Target, a DUF1844 domain-containing protein from a Myxococcales bacterium: MTDQSKTKKSEGSSIDFSGFVLSLAQSAAIDLGDAPHKDTGKVERDLPQAKQTIDILHLLRAKTQGNLDGDETRLLDGLLYQLQISFVEAQQLKK

Starting binder, a nanobody (VHH) of 113 residues: QVQLQESGGGLVQPGGSLRLSCAASGTIFPYSVMGWYRQAPGKERELVASIILSVLPGYAESVEGRFTISRDNVKNTLYLQMNSLKPEDTAMYYCRDSSSGSWGQGTQVTVSS

The two are predicted to dock like this:
Amino acid sequence: MTDQSKTKKSEGSSIDFSGFVLSLAQSAAIDLGDAPHKDTGKVERDLPQAKQTIDILHLLRAKTQGNLDGDETRLLDGLLYQLQISFVEAQQLKK
Amino acid sequence: QVQLQESGGGLVQPGGSLRLSCAASGTIFPYSVMGWYRQAPGKERELVASIILSVLPGYAESVEGRFTISRDNVKNTLYLQMNSLKPEDTAMYYCRDSSSGSWGQGTQVTVSS
Repeated sequence: MTDQSKTKKSEGSSIDFSGFVLSLAQSAAIDLGDAPHKDTGKVERDLPQAKQTIDILHLLRAKTQGNLDGDETRLLDGLLYQLQISFVEAQQLKK
Repeated sequence: QVQLQESGGGLVQPGGSLRLSCAASGTIFPYSVMGWYRQAPGKERELVASIILSVLPGYAESVEGRFTISRDNVKNTLYLQMNSLKPEDTAMYYCRDSSSGSWGQGTQVTVSS
């Protein structure tokens, strides 16, 4: 079985799953204070929003089970693991 | 346990360039968000640039278009290319790995004529 359609996606013509997951992870990182806001360049934490974005990623993992290739699986799982660590640490820094 | 060490700071004239490096002594989690922060005397430490993997950089407005963050996962090294430096860029620059919460000791950048 070949996955040529999955491996030959044109850049800039469509979003793929990995790009979508990365965009959500970036939004969560911004709300965790680990990245600046794209529009303002300011850093502001919003932990309730970060949790909501992380929960969306968990939902995506559940809904895509059995449908992801190896690279997609490693990316989603790795980003979720990182975001959960960052979320726990951000909660602790609140005091 | 990750130990981070910054280098590449120094004294430079306005308009000049510097390249900062942050070498890690341990394994950095590949999906960690890494960043450069800076702290000028009397000011709070602020995030300057962040990167997710090697593909999603983000920049503070004050440095957008002048600074470029990059990450080499093979060398376990984070970089900050700083161009068109201004006196207001004078600060101690710190590297951070969000997965471990580790900070480097910092490298001083001084921009003055």

The site spans two helical stretches of the target, L22 to A29 and R74 to E89, and loop residues between G33 and V43. Numbering is sequential along each chain and follows no antibody scheme. All complexes described here are computed models, and the outcomes drawn from them are predictions, not measurements. Each design is compared with the parent, the best binder up to that point.

## Design 1: S98V

S98V lowers predicted affinity sharply. In the parent, S98 of the binder's CDR3 hydrogen bonds to target Q82. Valine has no hydroxyl to keep that bond, and the variant has no reliably modeled binding mode.

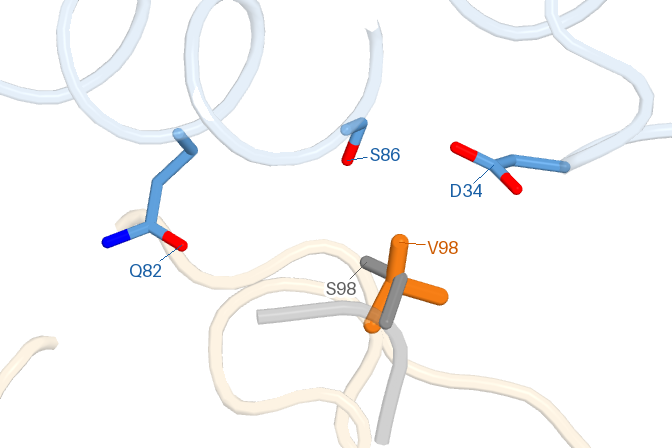
S98V near target D34, Q82 and S86, with the old side chain gray, the new one orange and target residues blue. Here and below, any dashes link polar atoms that lie close in one sampled model; some don't hold up in repeat predictions, and the text doesn't count them.

## Design 2: G58Q

Predicted affinity is much lower with G58Q. This CDR2 glycine only grazes target P36, yet with glutamine the binder cannot be placed with confidence. The position may lack room for a side chain.

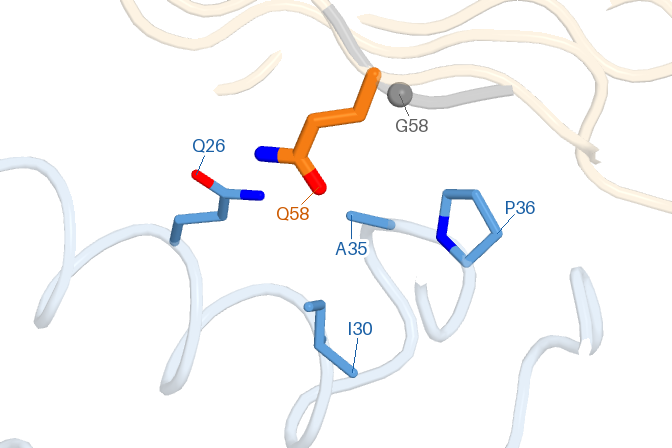
G58Q with target Q26, I30, A35 and P36.

## Design 3: V33A

With V33A, predicted affinity falls steeply. Binder V33, in CDR1, rests against target loop residue D34. Alanine leaves the complex uncertain, which suggests that valine's extra methyl groups help seat the binder against the loop.

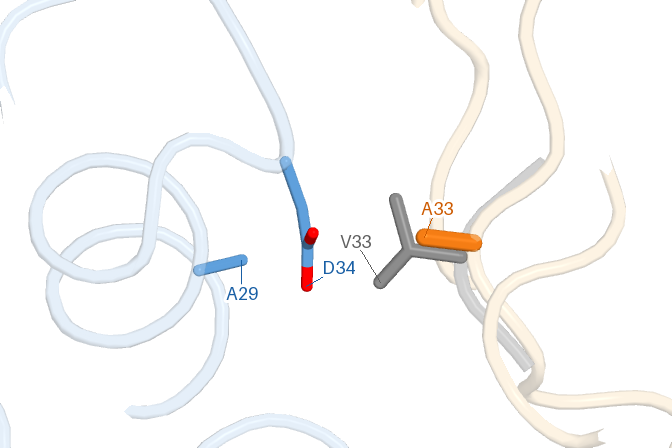
V33A beside target A29 and D34.

## Design 4: F29W

F29W gives lower predicted affinity. Both phenylalanine and tryptophan at this CDR1 position lie against target G78, Y81 and Q82. The larger ring reaches no new partner, and the contacts do not explain the loss.

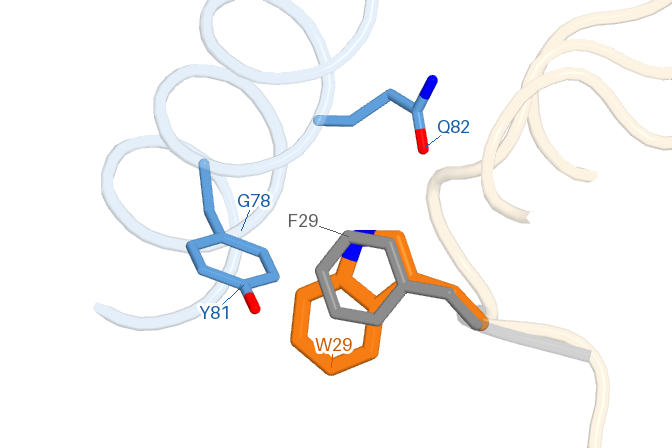
F29W against target G78, Y81 and Q82.

## Design 5: G58N

Predicted affinity drops far below the parent's with G58N. Although shorter than glutamine, asparagine also yields no dependable complex. The binder may need glycine's small size next to target P36, or its backbone freedom.

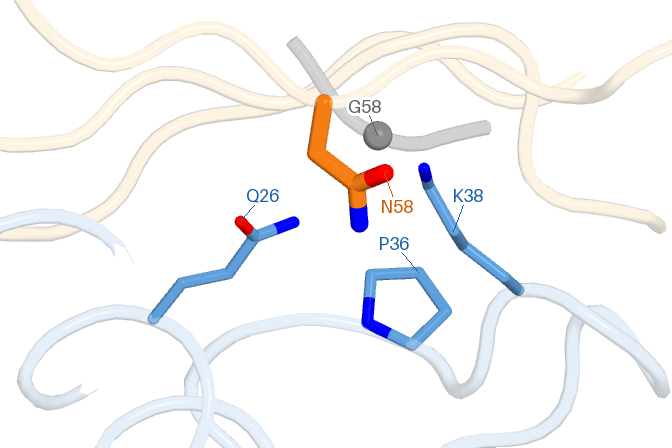
G58N with target Q26, P36 and K38.

## Design 6: S98Y

S98Y brings a large fall in predicted affinity, and the binder's placement becomes uncertain. Tyrosine keeps a hydroxyl but carries it beyond a bulky ring, probably too far out to reproduce serine's bond to target Q82.

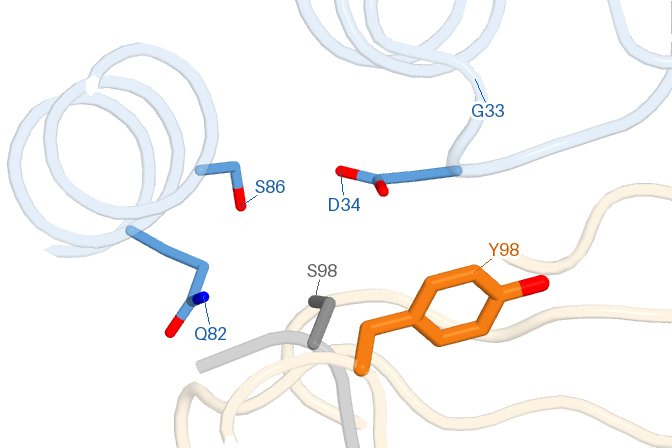
S98Y among target G33, D34, Q82 and S86.

## Design 7: I52L

Predicted affinity rises with I52L. Isoleucine at this CDR2 position contacts only target Q26, whereas leucine also reaches L22, A25 and L79. Leucine branches one carbon farther from the backbone, which appears to suit this mostly nonpolar patch where the two helical stretches meet. This design becomes the parent.

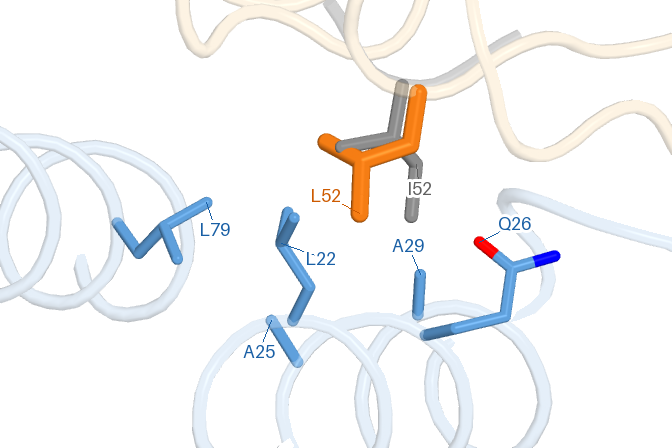
I52L with target L22, A25, Q26, A29 and L79.

## Design 8: L52A

L52A makes predicted affinity much lower. Alanine keeps no consistent contact with the patch that leucine covered, and binder Y31 loses target L79. Binder V33, S50 and L53 gain contacts with target Q82, the D34 backbone and L79, respectively, but these apparently cannot make up for the missing leucine.

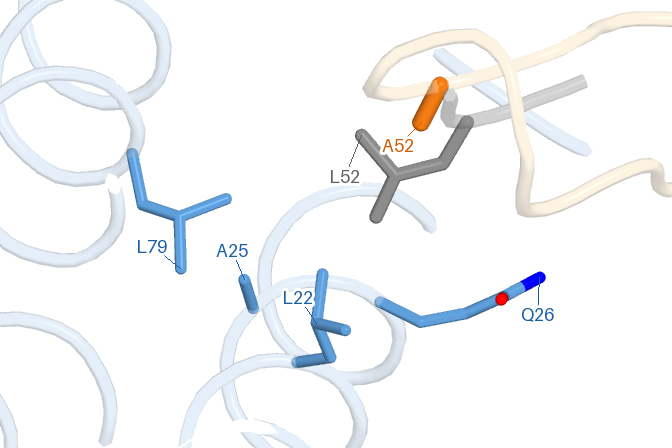
L52A facing target L22, A25, Q26 and L79.

## Design 9: Y59R

With Y59R, predicted affinity is far lower. Tyrosine and arginine at this CDR2 position both just brush target P36 and G41, while binder L52 loses its contact with target Q26. The effect may be indirect, since so small a contact change hardly explains it.

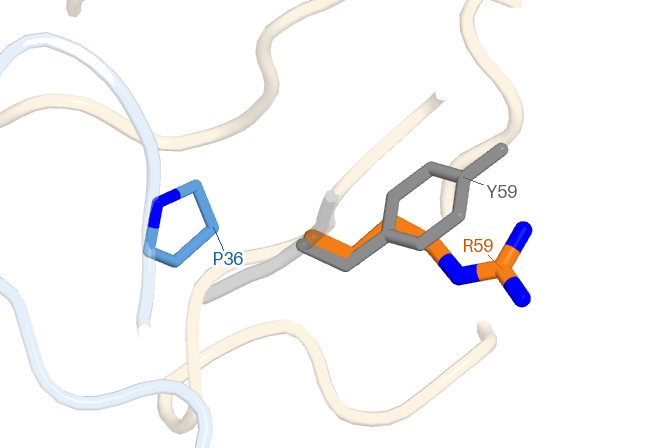
Y59R near target P36.

## Design 10: F29S

F29S raises predicted affinity. Serine gives up the ring's contacts with target G78 and Y81 and keeps only Q82. Elsewhere, binder Y31 gains contact with Q82, binder S99 takes over the hydrogen bond to Q82 from S98, and S98 settles against target D34. A salt bridge from binder R96 to target E89 is lost. The benefit may come from this rearrangement of CDR1 and CDR3. The new parent carries I52L+F29S.

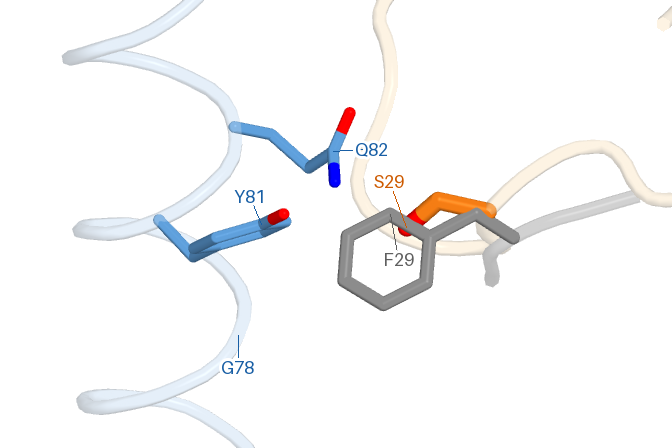
F29S beside target G78, Y81 and Q82.

## Design 11: S29Y

Predicted affinity is about the same with S29Y. Tyrosine restores ring contacts with target G78 and Y81 and hydrogen bonds to the G78 backbone. The R96 salt bridge to target E89 returns, while the contacts that binder Y31, S98 and S99 gained in design 10 disappear. The two arrangements seem to be an even trade, and serine stays.

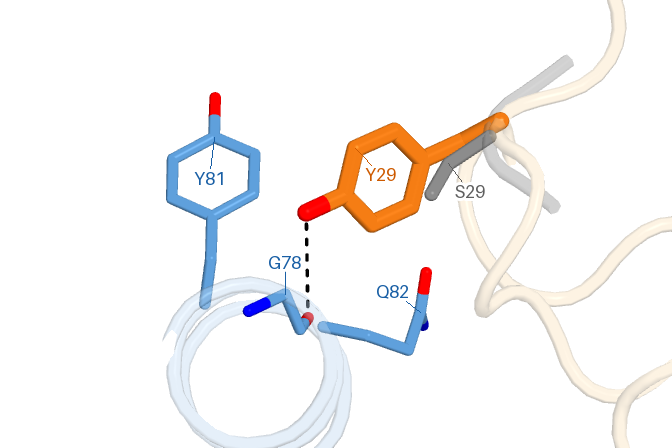
S29Y against target G78, Y81 and Q82.

## Design 12: S98E

S98E causes predicted affinity to fall sharply, leaving no trustworthy model of the complex. Binder S98 now lies against target D34, so glutamate would bring like charges together. Since uncharged valine and tyrosine also fare badly, limited room may be the common cause.

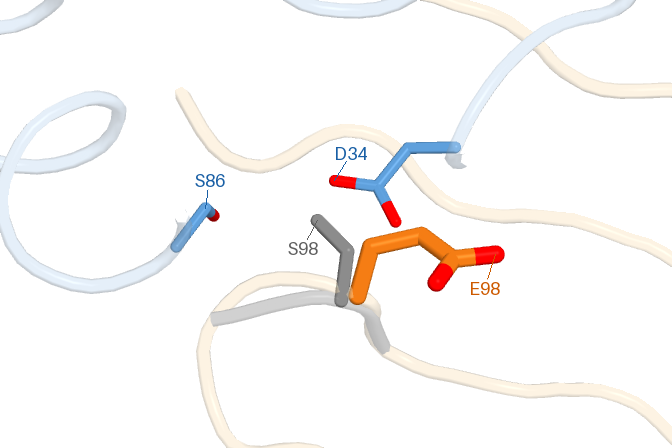
S98E laid onto the parent's pose, with target D34 and S86.

## Design 13: Y31N

Predicted affinity is much lower after Y31N. The parent's CDR1 tyrosine lies across target L75, G78, L79 and Q82. Small, polar asparagine is probably unable to cover these leucines and the flat spot left by the glycine, and no binding mode is well defined.

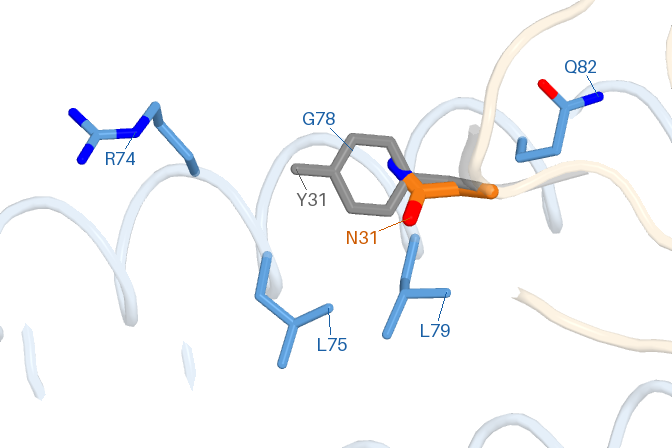
Y31N with target R74, L75, G78, L79 and Q82.

## Design 14: G101Y

G101Y gives higher predicted affinity. Glycine at this CDR3 position has no lasting target contact, whereas tyrosine leans against target E89 and bonds to it through a backbone hydrogen bond. Binder S98 also gains a hydrogen bond to target S86. Extending the interface along this helix seems to outweigh the loss of binder Y31's contact with Q82 and L52's with L79. The parent is now I52L+F29S+G101Y.

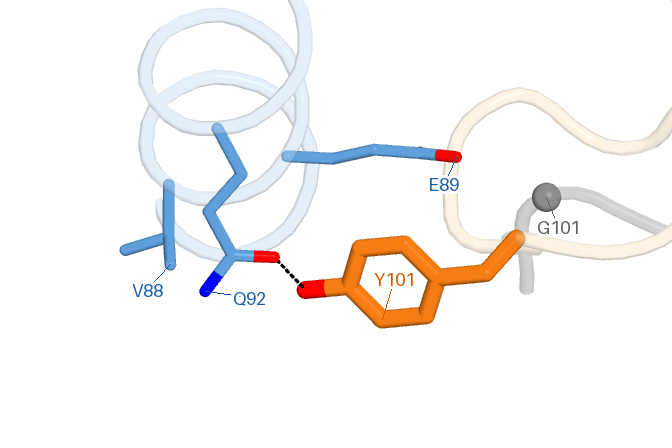
G101Y near target V88, E89 and Q92.

## Design 15: L52F

Predicted affinity falls a long way with L52F. Leucine in this parent contacts target A25 and Q26, and phenylalanine adds L22 and L79. However, binder L56 loses target L22 and binder S98 loses target D34. The ring may be too large to fit without displacing other parts of the binder.

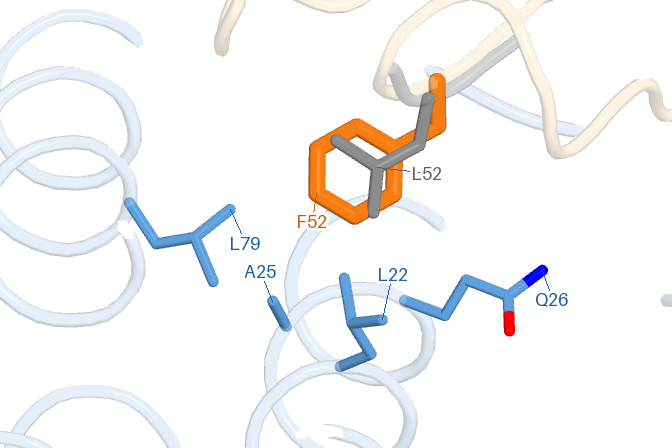
L52F among target L22, A25, Q26 and L79.

## Design 16: Y31H

With Y31H, predicted affinity is far below the parent's. Histidine retains contact with target L75, G78 and L79, while binder L52 regains L79 and Y101 gains a hydrogen bond to target E89. These contacts do not account for the fall, but a smaller, more polar ring may cover the leucines less well.

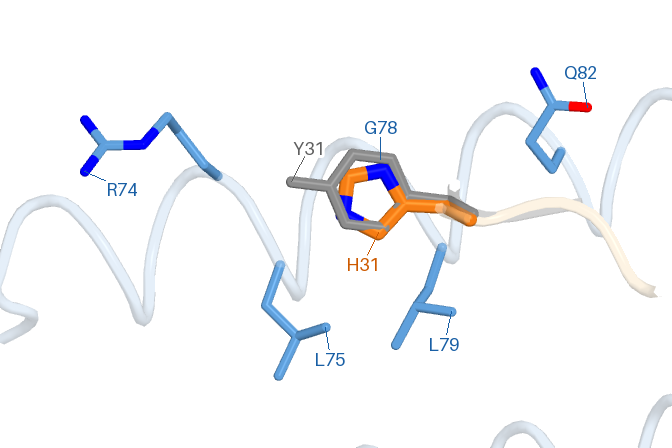
Y31H with target R74, L75, G78, L79 and Q82.

## Design 17: L56I

L56I leaves predicted affinity essentially unchanged. Both isomers contact target L22 and Q26 from CDR2, so branching seems to matter less here than at position 52. The parent keeps leucine.

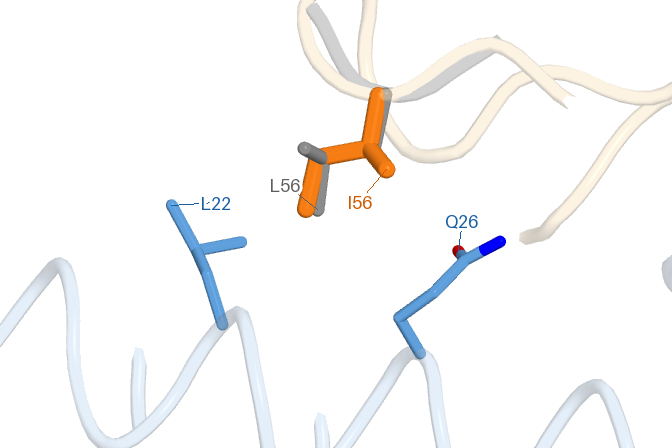
L56I against target L22 and Q26.

## Design 18: Y31V

Y31V lowers predicted affinity greatly, and the modeled complex is unreliable. Valine is nonpolar but probably too short to span target L75, G78 and L79. Together with asparagine and histidine, it points to a need for a large aromatic side chain.

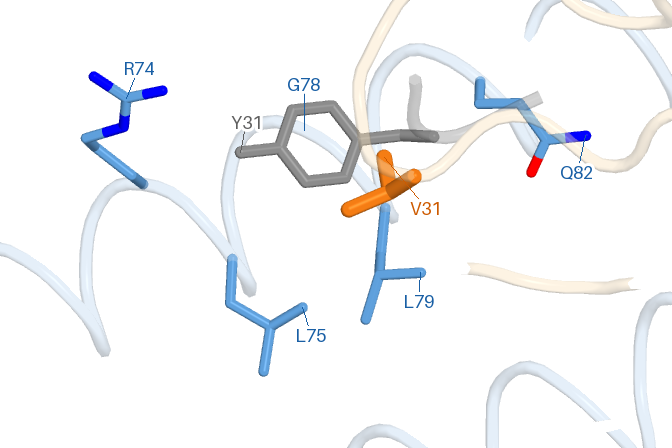
Y31V with target R74, L75, G78, L79 and Q82.

## Design 19: S29Q

Predicted affinity is lower with S29Q. Glutamine, like serine, contacts only target Q82, so the contacts leave the difference unexplained. A longer, flexible side chain may cost more to hold in place while adding no partner.

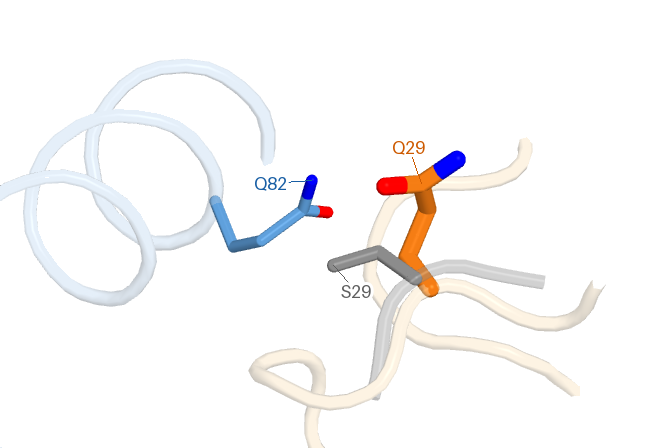
S29Q beside target Q82.

## The final design and what the target favors

The best design overall is design 14, I52L+F29S+G101Y, with much higher predicted affinity than the starting binder and a confidently modeled interface.

Final sequence: QVQLQESGGGLVQPGGSLRLSCAASGTISPYSVMGWYRQAPGKERELVASILLSVLPGYAESVEGRFTISRDNVKNTLYLQMNSLKPEDTAMYYCRDSSSYSWGQGTQVTVSS

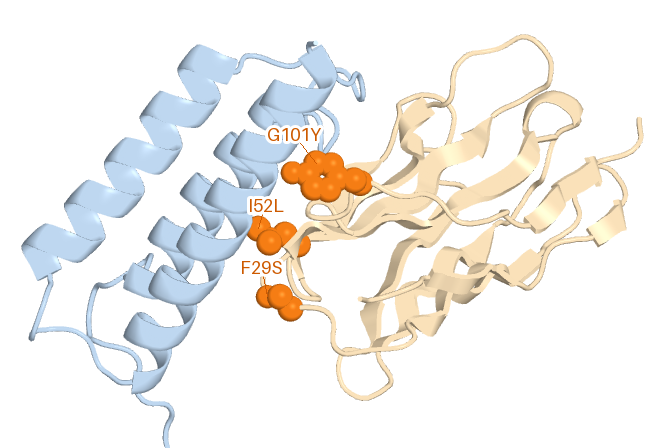
The whole final complex, with the target pale blue, the binder pale orange and side chains that differ from the start as orange spheres.

The predictions favor close-fitting, largely nonpolar cover of the target's helices. Binder position 31 is best served by tyrosine over target L75, G78 and L79. Position 52 prefers leucine at target A25 and Q26, with isoleucine less favorable and alanine or phenylalanine far worse. Beside it, binder L53 and L56 cover target L22, and position 56 accepts isoleucine equally well.

At the target's loop, binder V33 contacts D34, R96 forms a salt bridge with it, and L47 and S50 meet A35. The models favor keeping valine at 33, glycine at 58 and tyrosine at 59, even though the last two make little contact.

Along the helix from target Q82 to E89, the predictions favor a small serine at binder position 98, bonded to target S86, and tyrosine at 101 against E89. Position 29 does about equally well with serine or tyrosine, while phenylalanine, tryptophan and glutamine are less favorable. The main things to avoid are larger side chains at 58 and 98, smaller ones at 31 and 33, and a change of size in either direction at 52, even when it adds contacts.